# A nanobody against CcmE, mutation by mutation

Our target is the bacterial cytochrome c maturation protein CcmE.

Target sequence: MMRLRARYWLGGLALGGFIALGISALESTAVPYVSIGEAVRSGARVQVKGTWVREIPPVYESQANLFRFVLQDEHGDRIPVVYAGAKPNNFELAESIVVRGRVIQGELHAEHILMKCPSKYEGGAPLPQ

Starting nanobody, numbered sequentially along the chain: QVQLQESGGGSVQPGGSLTLSCAASGYTFSIYEMGWFRQAPGKENEGVAAIRAGGGSTTYADSVKGRFTISRDNAKDTVYLRMNSLKPEDTAIYYCASGILYYSGSLKPTYWGQGTQVTVSS

Predicted starting complex, target first:
């Protein structure tokens, strides 16, 4: 027969195991925000926050279904972004852009483009992610 | 595939001028930063000049400031290096490069051209 104290210790170990699994799952799905310099150095899956460089028109390559633009981060560094898809609606209106992806051969290959529009367009709320 | 092809190299007397061209193909030239590097015999590769994708913003090595001018023509997918007041020390193989131009002015190359020889001698 297990003693009452042993039963509490077994329950504590099970709870600790679930918490550790939960933390591990969150860490494995977390995508860090990094500068362009860090994105280039690591080659890892990252998020880069910045703005579209307006003096450089974006390019849509219809045959390949590729949308390309230049992202500038807070440090003033710039990187070409490539996205498999058309130009997002209201792209030119975004206050900021978050690109999630990885740098391959000097291009940030986007899997997601998240845009933050002016809050007055959304009644004071940021664009949902 | 990305290709960068330099041209305009040659021999010139000290004090002369030369303009290098680099024709790019196989990518969307207008969104990439460009630069020039050189390698003299027995010396390490050095950055010479760089230009942002939108044009206008340029950086230069101290050894060439005031003498060299980088420019680009996005309609022709071409970057240029105008070299004035050439010195024997400018003798090198000049390479066109494409990459990421940091705000510091440093270019991290991703693609290289084959190079063109510039010789400055009497």
């Amino acid at each position: 027969m297990m003693r009452l104290r042993a039963r509490y210790w077994l329950g504590g170990l099970a709870l600790g195991g679930f918490i550790a699994l939960g933390i591990s799952a969150l860490e494995s799905t977390a995508v860090p925000y990094v500068s362009i310099g860090e994105a280039v150095r690591s080659g890892a899956r990252v998020q880069v926050k910045g703005t579209w460089v307006r003096e450089i028109p974006p390019v849509y390559e219809s045959q390949a279904n590729l949308f390309r633009f230049v992202l500038q981060d807070e440090h003033g560094d710039r990187i070409p972004v490539v996205y498999a898809g058309a130009k997002p609606n209201n792209f030119e209106l975004a206050e900021s852009i978050v690109v999630r992806g990885r740098v391959i051969q000097g291009e940030l290959h986007a899997e997601h483009i998240l845009m933050k529009c002016p809050s007055k367009y959304e009644g004071g709320a940021p664009l949902p992610q | 595939q990305v290709q960068l092809q330099e041209s305009g190299g040659g021999s010139v007397q000290p004090g002369g001028s030369l303009t290098l061209s680099c024709a790019a193909s196989g990518y969307t030239f207008s969104i990439y930063e460009m630069g020039w590097f050189r390698q003299a015999p027995g010396k390490e590769n050095e950055g010479v000049a760089a230009i942002r994708a939108g044009g206008g913003s340029t950086t230069y090595a101290d050894s060439v400031k005031g003498r060299f001018t980088i420019s680009r023509d996005n309609a022709k997918d071409t970057v240029y290096l105008r070299m004035n007041s050439l010195k024997p020390e400018d003798t090198a193989i000049y390479y066109c490069a494409s990459g990421i131009l940091y705000y510091s002015g440093s270019l991290k190359p991703t693609y290289w051209g084959q190079g063109t020889q510039v010789t400055v001698s009497s």

Every structure and outcome here is a computed prediction, and none has been checked by experiment.

## The binder's loops on the target's strands

We begin with three binder mutations, Ile31→Tyr + Ala53→Val + Thr110→Leu, and the modelled interaction gets much weaker. In the starting design, our baseline, Ile31 in CDR1 lies against target Arg68, Val70 and Pro80. Ala53 in CDR2 grazes target Ile56, and Thr110 in CDR3 rests on target Gln105. The variant has no reliable pose. All three replacements are larger, so crowding is plausible, but we cannot single one out.

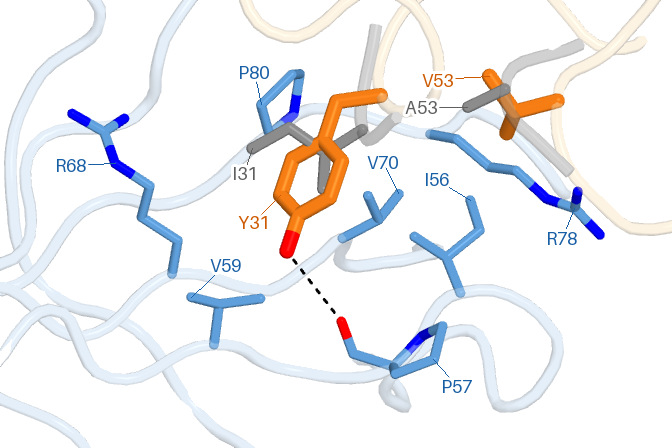
Ile31→Tyr and Ala53→Val near target Ile56, Arg68, Val70 and Pro80, with old side chains gray, new ones orange and target residues blue. In every panel, a dashed line is a polar contact in that particular model; the description keeps to bonds found in a majority of the models.

Glu33→Asp + Tyr103→Phe + Lys108→Val is predicted to be harmful. Phe103 keeps the tyrosine's contact with target Gly76 and its backbone hydrogen bond to target Asp77. Asp33 loses a faint touch on target Arg78, while binder positions 108 and 100 both let go of target Val40. Losing that hydrophobic contact may be the cost.

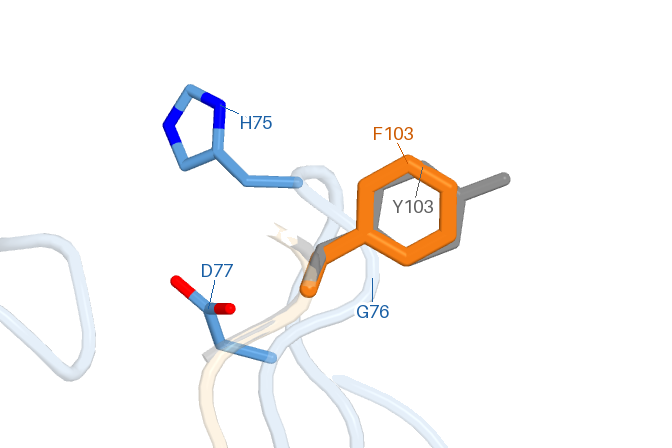
Tyr103→Phe beside target His75, Gly76 and Asp77.

With Thr110→His alone, the modelled interaction weakens. Threonine sits against target Gln105, whereas histidine leaves the complex without a dependable pose. Perhaps this spot prefers a compact side chain.

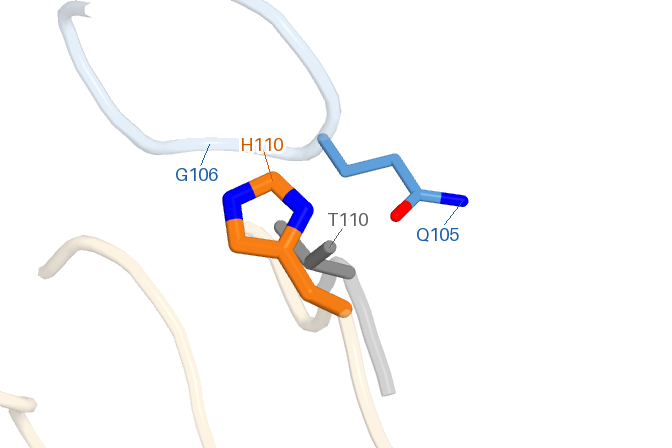
Thr110→His beside target Gln105 and Gly106.

## Around the target's charged residues

Arg52→Gln, in CDR2, is predicted to be harmless, with no real gain either. The arginine hydrogen-bonds to the backbone of target Gly76, but also leans on target Arg78, positive against positive. Glutamine gives up those contacts and hydrogen-bonds to Arg78 instead, apparently an even trade. The baseline keeps arginine.

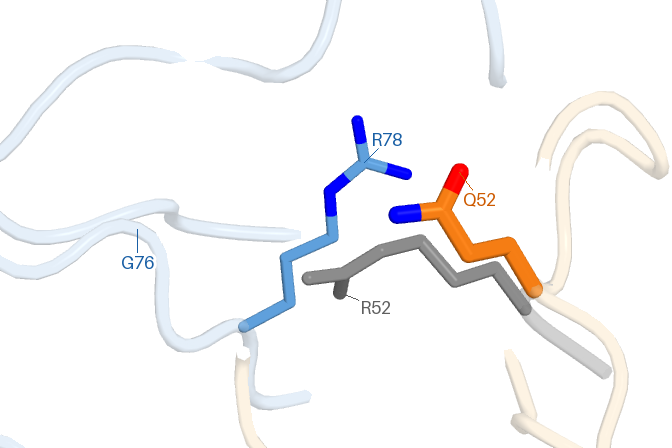
Arg52→Gln beside target Gly76 and Arg78.

Back in CDR1, Tyr32→Arg makes the modelled interaction stronger. Tyrosine touches target Pro80 and hydrogen-bonds to target Glu107; arginine forms a salt bridge with that glutamate. Binder Thr28 also gains contact with target Arg68. In this setting, the gains seem to outweigh Arg32's proximity to the like-charged Arg68 and the loss of binder Ile100's contact with target Val40. Arg32 joins the baseline.

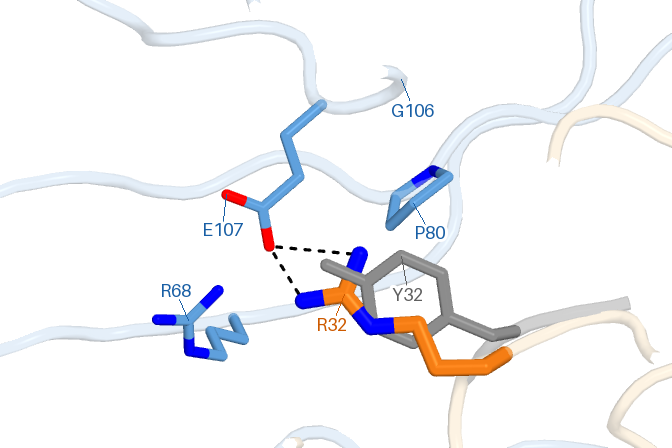
Tyr32→Arg among target Arg68, Pro80 and Glu107.

Tyr102→Asn, in CDR3, is predicted to be very harmful. The tyrosine lies against target Asp77, and with asparagine no credible pose emerges. A small amide probably cannot replace the broad surface of a ring.

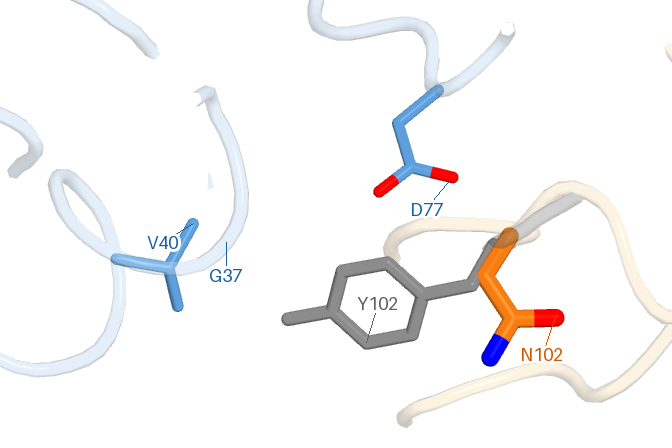
Tyr102→Asn near target Gly37, Val40 and Asp77.

What about Arg52→Lys? The modelled interaction becomes far weaker. Lysine, like arginine, lies against target Arg78 with a matching charge. Binder Ile100 even regains target Val40, and binder Leu101 adds a backbone hydrogen bond to Arg78. The contacts do not explain this result.

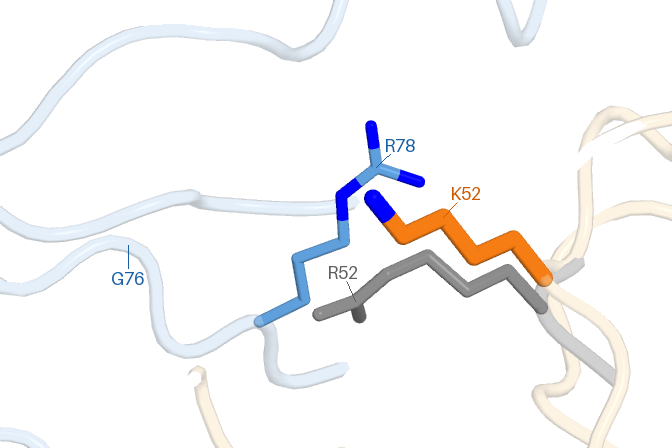
Arg52→Lys beside target Gly76 and Arg78.

## Hydrophobic contacts in CDR3 and CDR1

Tyr111→Ile, in CDR3, weakens the modelled interaction. Both side chains only brush target Gln105, and binder Ile100 picks up target Val40, so again the contacts offer no explanation. The tyrosine might help support its own loop.

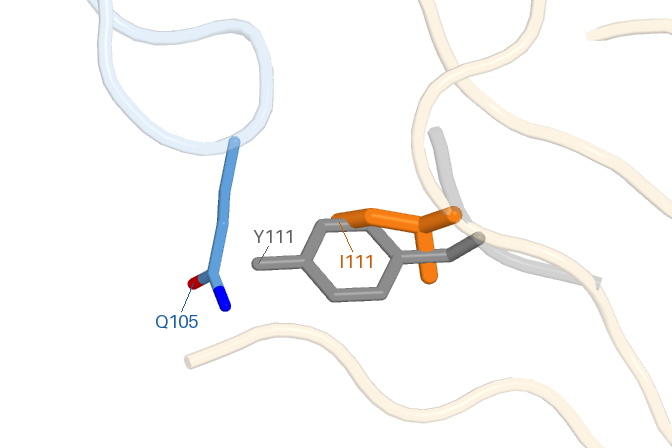
Tyr111→Ile beside target Gln105.

The prediction for Ile100→Leu is severely harmful. Isoleucine, in CDR3, nestles against target Ile79 and Gly106, but leucine yields no trustworthy pose. These side chains are isomers that branch at different carbons, which suggests that shape matters here as well as hydrophobicity.

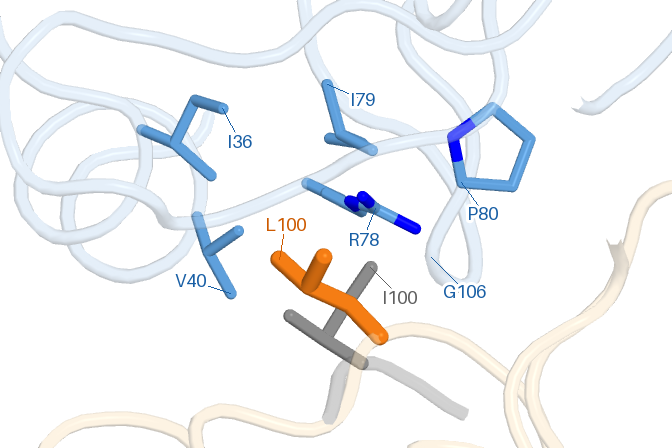
Ile100→Leu near target Val40, Ile79 and Gly106.

Now take the same swap in CDR1, Ile31→Leu: the modelled interaction gets stronger. Isoleucine touches target Ile56, Arg68, Val70 and Pro80. Leucine keeps Arg68 and Val70, leaves the other two and reaches target Val59, while binder Arg32 settles onto Pro80. Branching farther from the backbone seems to suit this patch of strands, and we carry Leu31 forward.

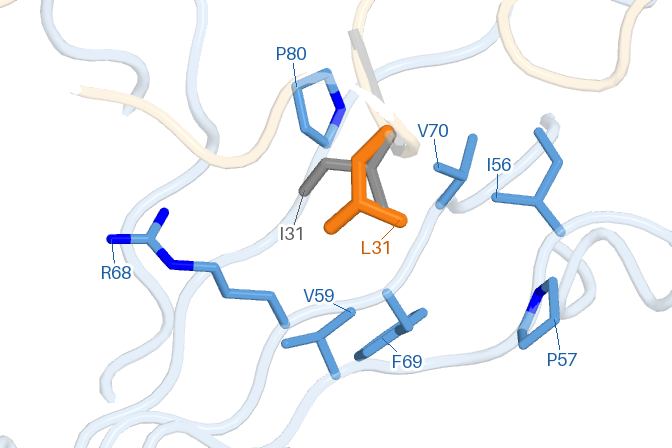
Ile31→Leu among target Ile56, Val59, Arg68, Val70 and Pro80.

Next door, Arg32→Leu is predicted to do great harm. Arginine rests on target Pro80 and pairs with target Glu107; with leucine, the pose becomes uncertain. Unlike arginine or tyrosine, leucine offers the glutamate no polar partner, which is the likely problem.

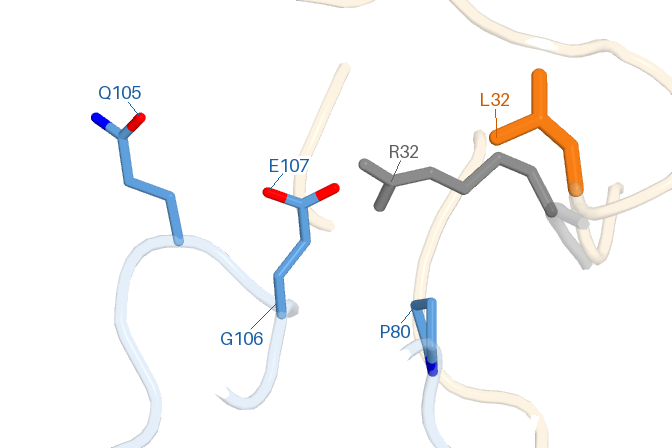
Arg32→Leu near target Pro80, Gln105 and Glu107.

## The Val40 helix and the neighbouring strands

Glu33→Asp + Tyr102→Phe + Tyr103→Ile is predicted to be helpful. Phe102 keeps the contact with target Asp77 and adds Gly37 and Val40 on the target's helix. Ile103 preserves the contact with target Gly76 and the backbone bond to Asp77, while Asp33 makes no lasting contact. Binder Ile100 recovers Val40, and binder Arg52 regains its bond to Gly76's backbone.

Dropping the hydroxyl may let the ring at 102 settle against the helix, though this variant cannot separate the contributions. All three mutations enter the baseline.

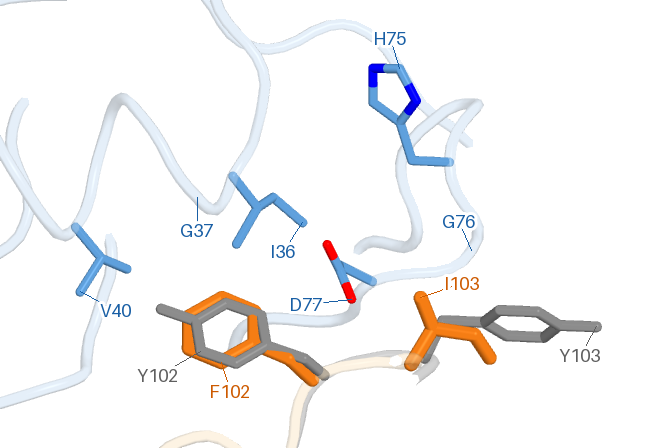
Tyr102→Phe and Tyr103→Ile near target Gly37, Val40, Gly76 and Asp77.

With Leu31→Gln, the modelled interaction is much weaker. Glutamine still touches target Arg68 and Val70, trades target Val59 for Ile56, and hydrogen-bonds to the backbone of target Pro57 and Arg68. But the pose shifts, and binder Thr28 loses Val59 and Arg68. The new bonds apparently cannot repay the disrupted hydrophobic fit.

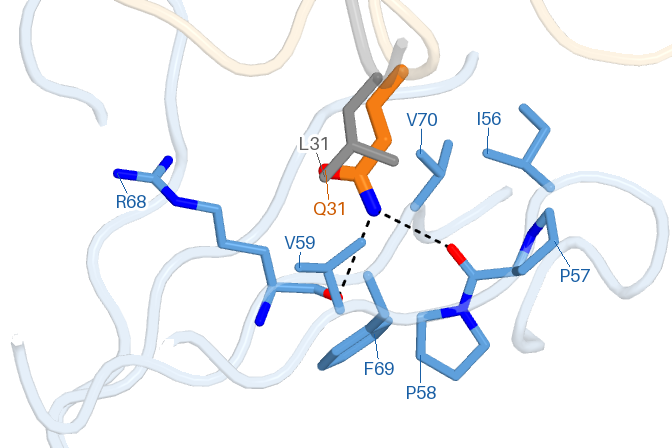
Leu31→Gln among target Ile56, Pro57, Val59, Arg68 and Val70.

Leu31→Ile + Arg32→Tyr + Ile103→Tyr restores three starting residues and is predicted to be very harmful. Ile31 exchanges target Val59 for Ile56 and Pro80. Tyr32 replaces the salt bridge with hydrogen bonds to target Glu107 and Arg68, and Tyr103 makes the same contacts as isoleucine. Binder Thr28 loses Arg68, and binder Ile100 loses target Val40. This variant alone cannot tell us which mutation matters.

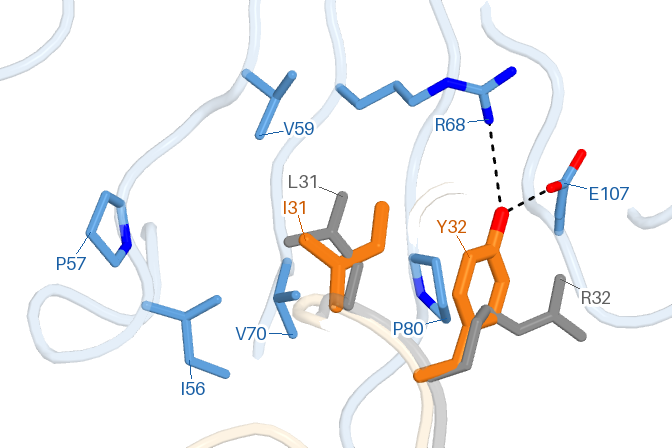
Leu31→Ile and Arg32→Tyr near target Val59, Arg68, Pro80 and Glu107.

On its own, Arg32→Tyr leaves the modelled interaction about as strong as before. Tyrosine gives up the salt bridge and a hydrogen bond to the backbone of target Gln105, but keeps target Pro80 and bonds to target Arg68 and Glu107. Arginine's earlier advantage therefore seems to depend on its surroundings.

Binder Thr28 and Ile100 lose the same contacts as in the triple variant. That larger drop thus probably involves position 31, position 103 or the combination. Arg32 stays in the baseline.

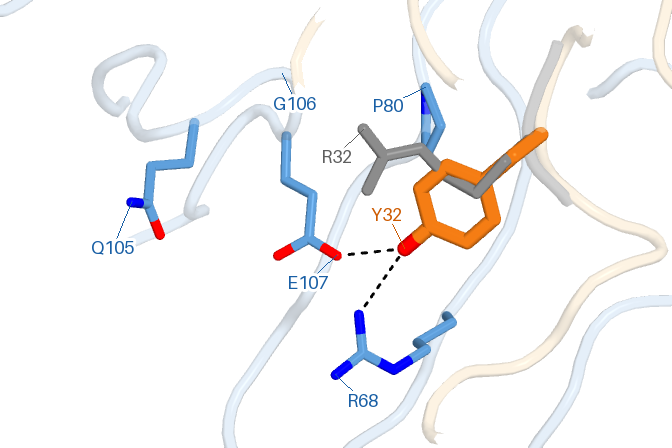
Arg32→Tyr among target Arg68, Pro80, Gln105 and Glu107.

Phe102→Gly sharply weakens the modelled interaction. Where the ring covers target Gly37, Val40 and Asp77, glycine only grazes Asp77. Binder Arg52, Ile100 and Lys108 also lose their respective contacts with target Gly76, Gly106 and Val40. The ring appears to steady its neighbours too.

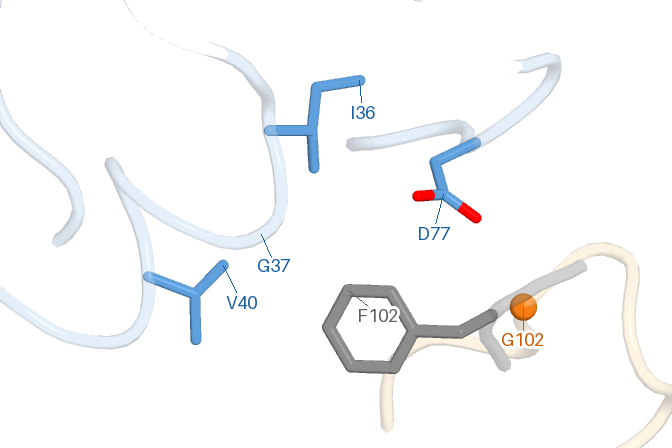
Phe102→Gly near target Gly37, Val40 and Asp77.

Arg32→Gln + Arg52→Tyr + Phe102→Asn is predicted to be highly harmful. It replaces the side chains facing target Glu107, Arg78 and Val40, and no convincing pose remains. Asn102 is a suspect, given its earlier result, but the other two may contribute.

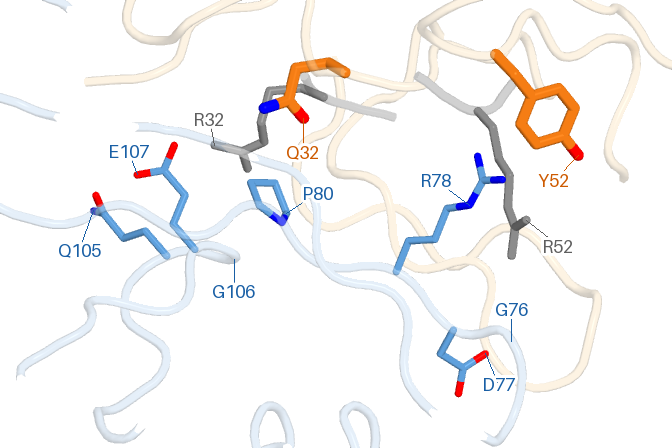
Arg32→Gln and Arg52→Tyr near target Gly76, Arg78, Pro80 and Glu107.

## What CcmE asks of a binder

The best design carries Ile31→Leu + Tyr32→Arg + Glu33→Asp + Tyr102→Phe + Tyr103→Ile. Its modelled interaction is far stronger than the starting nanobody's, and its interface is predicted with confidence.

Final sequence: QVQLQESGGGSVQPGGSLTLSCAASGYTFSLRDMGWFRQAPGKENEGVAAIRAGGGSTTYADSVKGRFTISRDNAKDTVYLRMNSLKPEDTAIYYCASGILFISGSLKPTYWGQGTQVTVSS

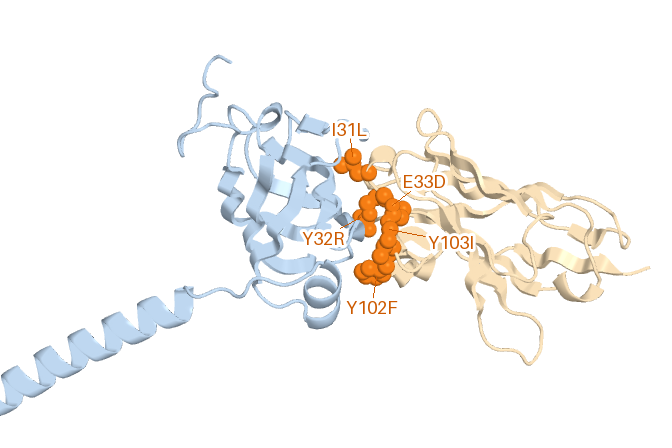
The final complex, with the target pale blue, the binder pale orange and side chains that differ from the start as orange spheres.

In CDR1, the predictions favor leucine at 31, against target Val59, Arg68 and Val70, with binder Thr28 hydrogen-bonding to target Glu61 and Arg68. At 32 they favor a long hydrogen-bond donor for target Glu107, either arginine or tyrosine. In CDR2, position 52 faces target Arg78 and accepts arginine or, in the starting design, glutamine.

In CDR3, they favor isoleucine at 100, against target Val40, Ile79 and Gly106, and an aromatic ring at 102, with phenylalanine spanning the helix and target Asp77. Position 103 bonds to Asp77 through its backbone, a bond that survives every side chain tried. Binder Lys108, on target Val40, and Thr110 and Tyr111, on target Gln105, are best kept.

They disfavor glutamine at 31, a purely hydrophobic side chain at 32, and small residues at 102. They also warn against trusting a swap because it looks conservative: lysine at 52 and leucine at 100 both make the modelled interaction far weaker.